# Fitting a minibinder to a Bacillaceae disulfide oxidoreductase

The target is a disulfide oxidoreductase from Bacillaceae: MSSSISFRIYGAEEKCASCVHLPTAKETSEWLEAALVRKFPNSRLQFQYIDIEQTLISEEDQRYAEAIKEEEYFYPLVVLNGEVVGEGNPNLKEITKKVESLTTQSAN

The starting design is an 85-residue minibinder: SEEEKRRVLAGAEALFEALKAMVRRDLADDPERAEEFISLARWFYEQFVRFVEADKDNRDSEEEQLDVIIVFAETFLRIYRRRLQ

Predicted complex (target, then binder):
């Protein structure tokens, strides 16, 4: 029985003048999506980038946005099927392993 | 294998050098801004090195590693072009 694989990536605009030497949260989300879609072309991966400073409807989104604003997490915050799998500088290898686990479980 | 990793890492370094040269050429009139973009390219290069070195069991094929460097290079170029506009 397959399950959906859904990423919600939370971020905000950078406020520091020296941030041009790092990707923004949105750019990190683009990078992660590109890498994961390329690695898992036969899996239906869904991605949504969420700006924590916008009006949020979902209770889940409101909770993660507030947690980031209260500095419980660092953005970009990567949430896979409701589980936090990365924050700040997400690790592609670790996220890839978690997706592999889900696709293997789906194949069973 | 360690030999495949060495080849991939050498290719990534050559690509990074080419990106630095491109940025310095494009922004010859603004070297401080050029160095900012070079730092971004270096950040992506370092993420790739991290990705390769994290594969302690040599599970990743050479093709998989090359796919990741392609994504990093394409992502850098997209950001670079977008911020220059």
């Amino acid at each position: 029985m397959s399950s959906s694989i859904s990423f919600r990536i939370y971020g905000a605009e950078e406020k520091c003048a020296s941030c041009v030497h790092l990707p923004t949260a949105k750019e990190t989300s683009e990078w992660l999506e590109a890498a994961l879609v390329r690695k898992f072309p036969n899996s239906r991966l869904q991605f949504q980038y969420i700006d924590i400073e916008q009006t949020l409807i979902s209770e889940e989104d409101q909770r993660y946005a507030e947690a980031i604003k209260e500095e419980e997490y660092f953005y970009p915050l990567v949430v896979l099927n409701g589980e936090v799998v990365g924050e700040g500088n997400p690790n592609l290898k670790e996220i890839t392993k978690k997706v592999e686990s889900l696709t293997t479980q789906s194949a069973n | 294998s360690e030999e495949e990793k060495r080849r991939v890492l050498a290719g990534a370094e050559a690509l990074f050098e080419a990106l630095k040269a491109m940025v310095r050429r494009d922004l010859a009139d603004d070297p401080e801004r050029a160095e900012e973009f070079i730092s971004l390219a270096r950040w992506f290069y370092e993420q790739f090195v991290r990705f390769v070195e994290a594969d302690k069991d040599n599970r990743d094929s050479e093709e998989e590693q090359l796919d990741v460097i392609i994504v990093f290079a394409e992502t850098f170029l997209r950001i670079y072009r977008r911020r220059l506009q």

The site centers on a target helix carrying Trp31, Ala34 and Ala35, with acidic Glu27 and Glu30 toward one end and basic Arg38 and Lys39 toward the other. It is flanked by a loop that includes Val20 to Pro23 and by a stretch from Asn89 to Glu100. The binder covers this surface with helices 2 and 3 and the loop between them.

All structures and outcomes here come from computation, and none has been checked by experiment. Each trial makes one or more replacements in the binder and is compared with the running best.

## Along the binder's two contact helices

The first trial is Asp67→Ile, in helix 3, where the aspartate lies against the target's Arg38 and forms a salt bridge with it. Predicted binding is essentially unchanged, and the starting design stays. Isoleucine still touches Arg38, while the binder's Glu74 picks up a salt bridge to that arginine, which may make up for the lost one.

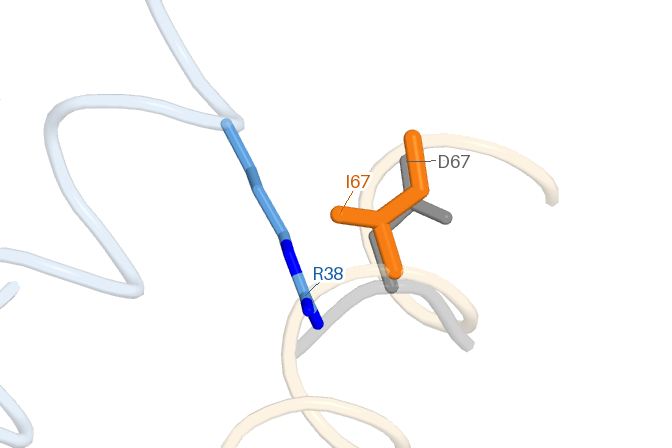
Asp67→Ile beside the target's Arg38, with the old side chain in gray, the new one in orange and target residues in blue. These views use one predicted model apiece and draw its polar contacts as dashes; some don't hold up in repeat predictions, and the text doesn't count them.

Phe48→Gly removes an aromatic ring from helix 2 that has no lasting contact with the target. The replacement is computed to be favorable and joins the running best. Glycine makes no steady contact either, but three other binder aromatics gain target partners: Trp43 meets Trp31, Phe44 meets Pro23 and Phe72 meets Leu92. Removing the bulk may let them settle closer.

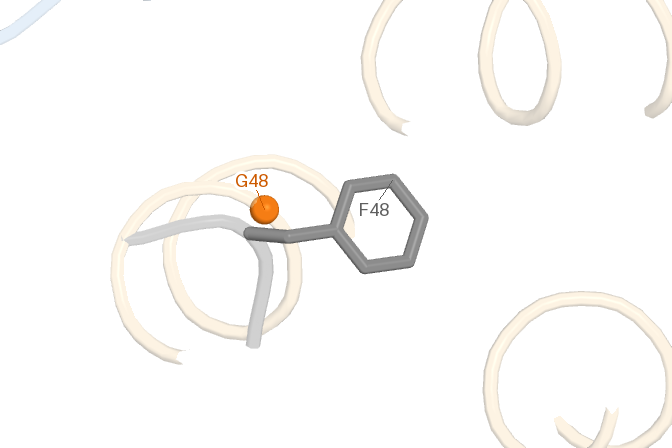
Phe48→Gly, with no target residue near enough to be drawn.

Leu40→Gln/Phe44→Met/Arg50→Tyr alters three positions in helix 2. Leu40 rests on the target's His21, Leu22 and Pro23, Phe44 touches its Pro23 and Trp31, and Arg50 grazes its Asn89 and Asn91. This variant is predicted to bind far worse and is dropped. It cannot be placed reliably on the target, so its contacts are unknown. Lost hydrophobic packing is a plausible cause, though no single replacement can be blamed.

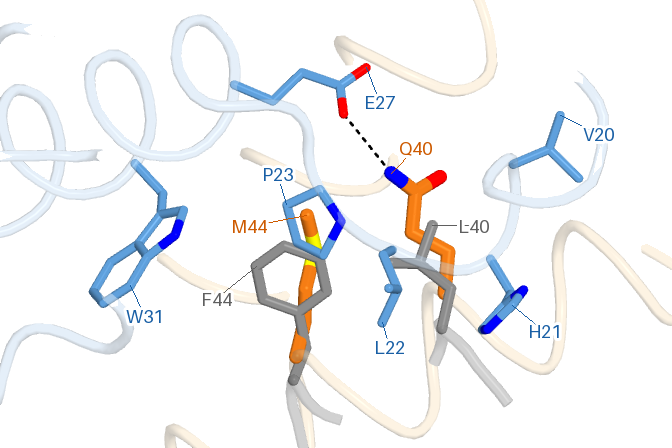
Leu40→Gln and Phe44→Met, with the target's Val20 to Pro23, Glu27 and Trp31.

Next comes Ser39→Gly/Ala54→Glu/Glu74→Lys. In helix 2, Ser39 sits against the target's His21 and Ala54 against its Lys93; in helix 3, Glu74 only brushes its Arg38. Predicted binding is improved, and all three are carried forward. Glu54 hydrogen-bonds to the target's Asn91, Gly39 hardly reaches His21, and Lys74 has no steady partner. The binder's Phe44 also loses the target's Pro23. The new hydrogen bond could explain the gain, but the trial does not isolate it.

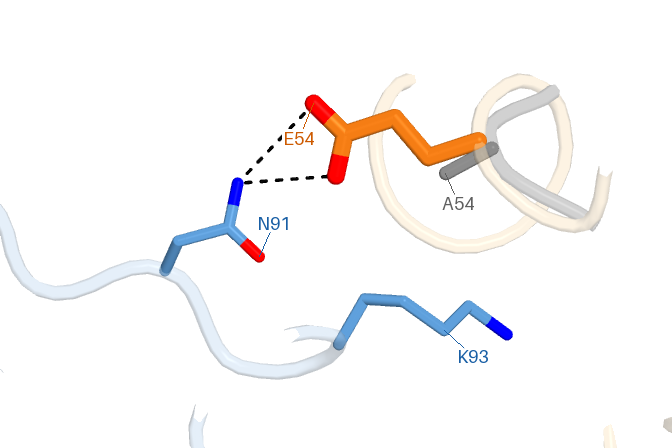
Ala54→Glu with the target's Asn91 and Lys93.

## Charged residues at the ends of the interface

Arg82→Ile changes a residue near the end of helix 3 that forms salt bridges with the target's Glu27 and Glu30. The replacement is expected to reduce affinity and is not kept. Isoleucine finds no stable contact, although the binder's Trp43 and Phe44 gain packing against the target's Asn89 and Pro23, respectively. This acidic patch seems to call for a long, positively charged side chain.

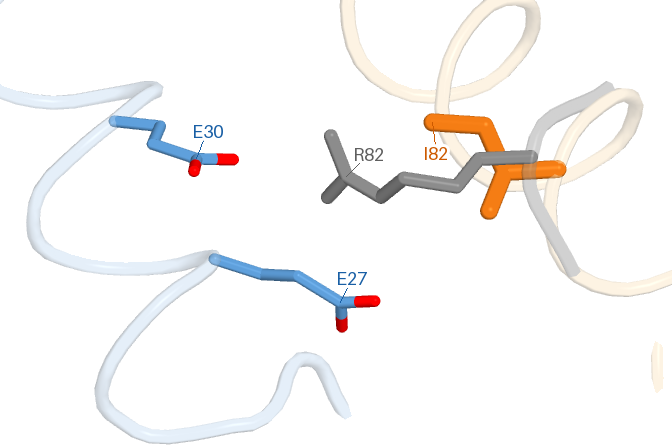
Arg82→Ile opposite the target's Glu27 and Glu30.

In the binder's connecting loop, Asp60→Ala removes a carboxylate that pairs with the target's Lys39 and Lys93. The result is expected to be a far weaker binder, so Asp60 stays. Alanine holds neither lysine. The binder's Asp55 takes up Lys93, while its Lys74 comes close to the like-charged target Arg38. The large penalty suggests that Asp60 matters because it ties together two separate segments of the target.

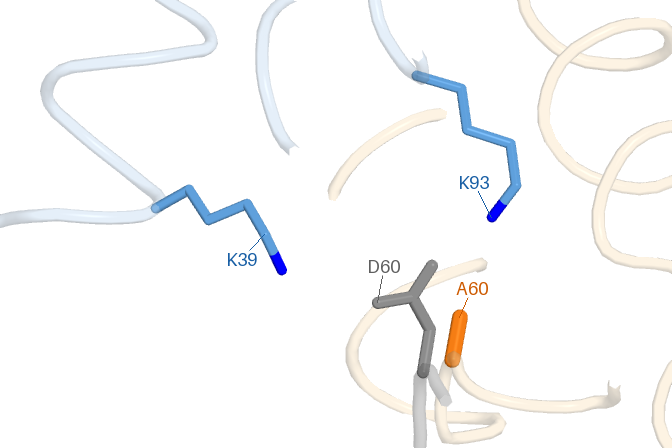
Asp60→Ala with the target's Lys39 and Lys93.

Glu36→Phe falls early in helix 2, where the glutamate leans on the target's Val20. It is computed to be unfavorable and is set aside. The ring reaches the target's Ser18, Val20 and His21, but the binder's Leu40 loses His21 and its Arg83 loses a hydrogen bond to the Val20 backbone. The added bulk may disturb interactions worth more than those it brings.

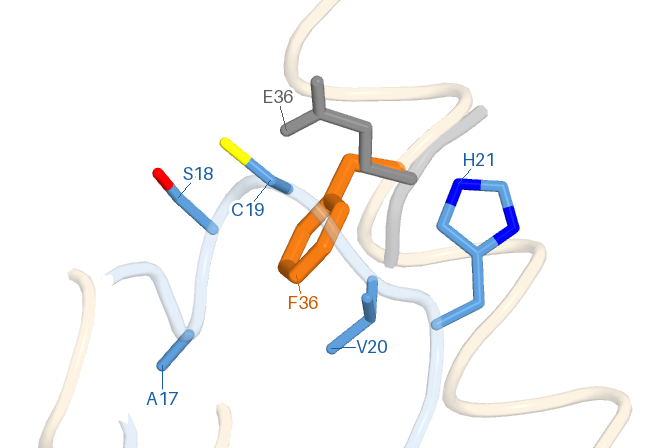
Glu36→Phe beside the target's Ala17 to His21.

## The central face and the loop around His21

Phe72→Gly takes away a helix 3 ring that lies against the target's Trp31 and Leu92. The variant is predicted to bind better and becomes the running best. Glycine itself scarcely meets Trp31, but the binder's Gln47 now rests on that ring, its Leu40 forms a backbone-to-backbone hydrogen bond with the target's His21, and its Asp55 pairs with the target's Lys93. Glycine usually destabilizes a helix, so the likely benefit is room for the surrounding surface to fit better.

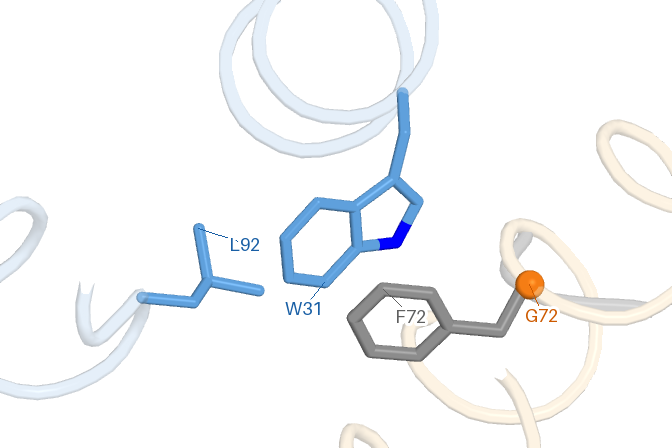
Phe72→Gly with the target's Trp31 and Leu92.

Phe51→Tyr adds a hydroxyl to a helix 2 ring nestled against the target's Leu92 and Lys93. Predicted binding stays about level, and phenylalanine is retained. Tyrosine preserves both contacts and adds a hydrogen bond to the target's Lys39, which may only repay the cost of drawing the two polar groups away from water.

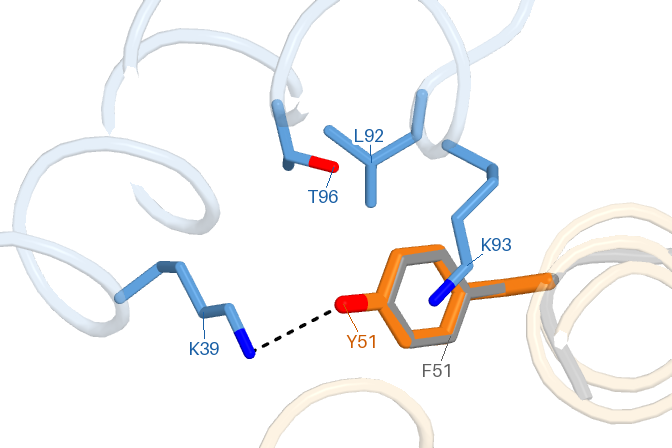
Phe51→Tyr among the target's Lys39, Leu92, Lys93 and Thr96.

Leu40→His/Glu64→Thr/Ile79→Asn spans both helices. Leu40 covers the target's His21 to Pro23, Glu64 forms a salt bridge with its Lys39, and Ile79 touches its Glu27. Together, the replacements are expected to reduce affinity, and none is kept. His40 retains leucine's contacts and adds hydrogen bonds to the target backbone at Val20 and Leu22. Thr64 and Asn79 touch the same partners as before, but the salt bridge is gone, and the binder's Val71 leaves the target's Arg38. Those losses, or the cost of burying polar groups, may outweigh the new bonds.

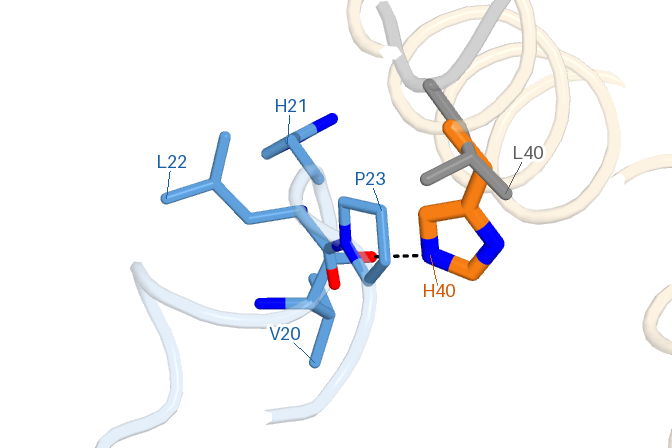
Leu40→His against the target's Val20, His21, Leu22 and Pro23.

Gln47→Ser shortens a helix 2 side chain that rests on the target's Trp31. The replacement is computed to be about neutral, leaving the running best as it is. Serine also touches the tryptophan, which suggests that this contact does not need glutamine's length or its amide.

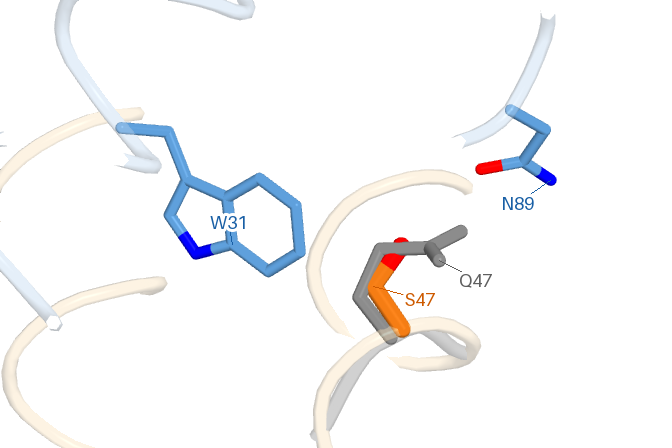
Gln47→Ser with the target's Trp31 and Asn89.

Gly39→Ala/Leu40→Phe/Arg83→Met returns to the target's loop. Gly39 skims His21, while Leu40 bonds to that residue's backbone and covers His21 to Pro23. From helix 3, Arg83 hydrogen-bonds to the target backbone at Val20 and Leu22 and pairs with Glu27. Predicted binding is greatly reduced, and the variant is discarded.

Ala39 now touches His21, but Phe40 lies against Leu22, Pro23 and Glu27 without the backbone bond, and Met83 only grazes Glu27. Three binder loop residues, Asp55, Arg59 and Asp60, also each lose a salt bridge. Methionine cannot reproduce arginine's polar network, which probably contributes, though its effect cannot be separated from the other two.

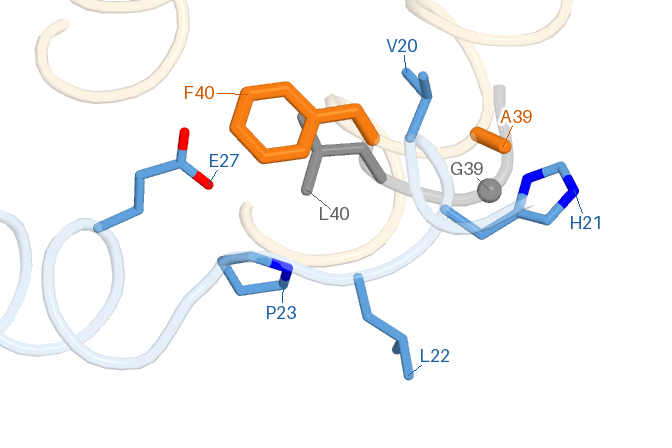
Leu40→Phe and Gly39→Ala near the target's Val20 to Pro23 and Glu27.

## The connecting loop and the rim

Asp55→Val replaces a binder loop residue that forms a salt bridge with the target's Lys93. The variant is predicted to bind about as well, and Asp55 remains. Valine has no steady partner, but Lys93 gains hydrogen bonds with the binder's Asn58 and, through a backbone interaction, Phe51. These may compensate for the missing charge.

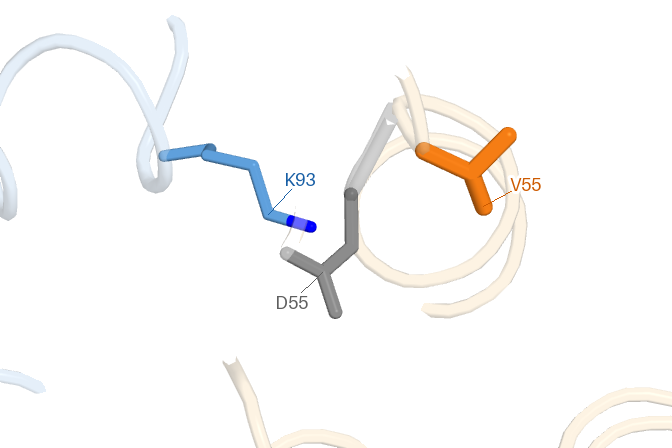
Asp55→Val beside the target's Lys93.

At the start of the binder's helix 2, Pro31→Glu changes a residue with no regular target contact. Expected affinity hardly moves, so proline stays. Glutamate does not engage the target either, which fits the outcome, although the binder's Arg82 loses its salt bridge to the target's Glu27.

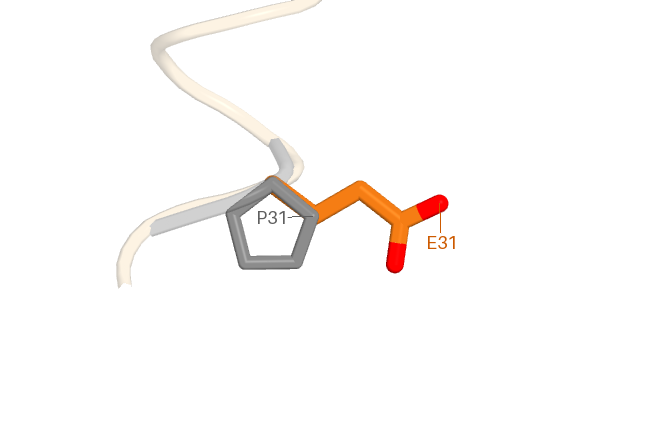
Pro31→Glu in the binder, with no target residue close enough to show.

Glu36→Ser puts a small polar residue where the binder's glutamate meets the target's Val20. Predicted binding is about the same, and the replacement is not adopted. Serine keeps the Val20 contact. Taken with the phenylalanine trial, this suggests that the position can do without its charge but is less tolerant of a large ring.

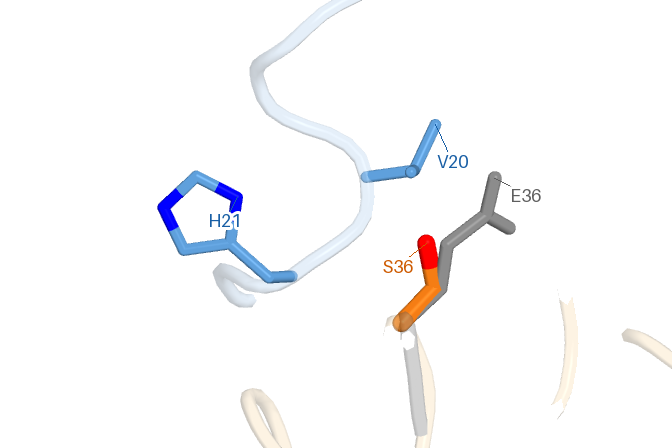
Glu36→Ser with the target's Val20 and His21.

Arg59→Glu reverses the charge of a binder loop residue paired with the target's Glu100. The computed effect is close to neutral, and the running best keeps arginine. The salt bridge disappears, and Glu59 makes only glancing contact with the target's Lys97. The original pair may be too exposed to water to contribute much.

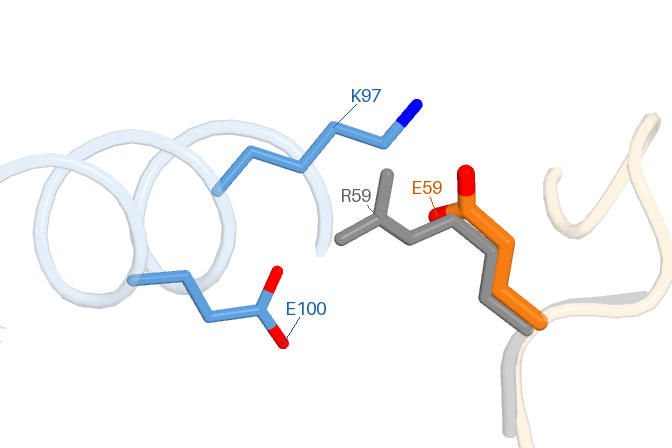
Arg59→Glu near the target's Lys97 and Glu100.

Asp67→Asn removes the charge from the helix 3 residue that touches and forms a salt bridge with the target's Arg38. The variant is expected to be neither a stronger nor a weaker binder, and Asp67 is retained. Asparagine stays against Arg38 and hydrogen-bonds to it, while the binder's Asp55 and Arg59 lose their salt bridges. As with isoleucine, contact without charge appears sufficient here.

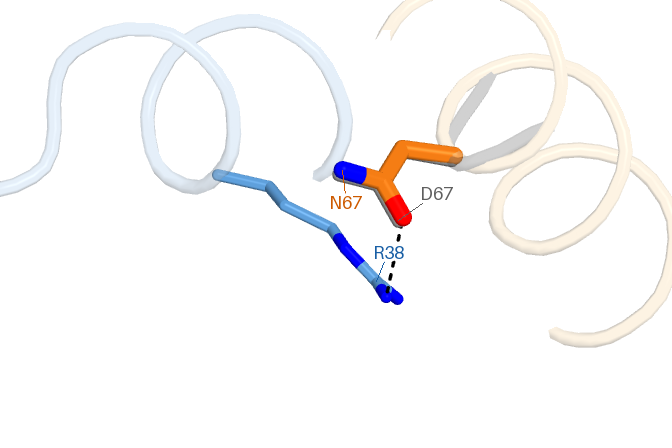
Asp67→Asn beside the target's Arg38.

## What this target wants from a binder

The overall best design carries Ser39→Gly/Phe48→Gly/Ala54→Glu/Phe72→Gly/Glu74→Lys and is predicted to bind far better than the start.

Its sequence is: SEEEKRRVLAGAEALFEALKAMVRRDLADDPERAEEFIGLARWFYEQGVRFVEEDKDNRDSEEEQLDVIIVGAKTFLRIYRRRLQ

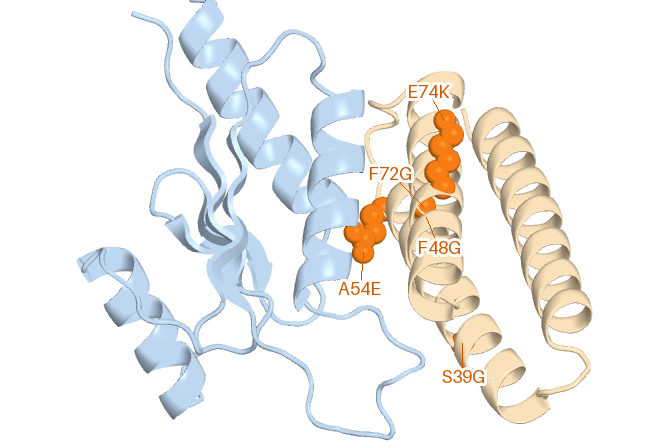
The whole final complex, with the target in pale blue, the binder in pale orange and side chains that differ from the start as orange spheres.

The predictions favor a hydrophobic center that is not overfilled. The binder's Leu40 and Trp43 cover the target loop around Leu22 and Pro23, while Trp43, Phe44, Gln47 and Thr75 surround the target's Trp31. Phe51 and Val68 meet the target's Leu92, and Val71 lies over its Ala34 and Ala35. At binder positions 48 and 72, glycine is favored over phenylalanine, each in a trial of its own.

Around that center, the predictions favor complementary charges at particular places: an acidic residue at binder position 60 for the target's Lys39 and Lys93, and arginine at 82 for its Glu27 and Glu30. Keeping the binder's Leu40, Phe44, Glu64 and Arg83 also looks favorable, as does Glu54 with its bond to the target's Asn91, but that evidence comes from combined replacements.

Binder positions 31, 47, 55, 59 and 67 accept the replacements tried with little predicted change, as do 36 with serine and 51 with tyrosine. The predictions argue against removing the charge at 60 or 82, placing a bulky ring at 36, or reworking Leu40 together with other contact residues. An added contact is best judged alongside what it does to the rest of the interface.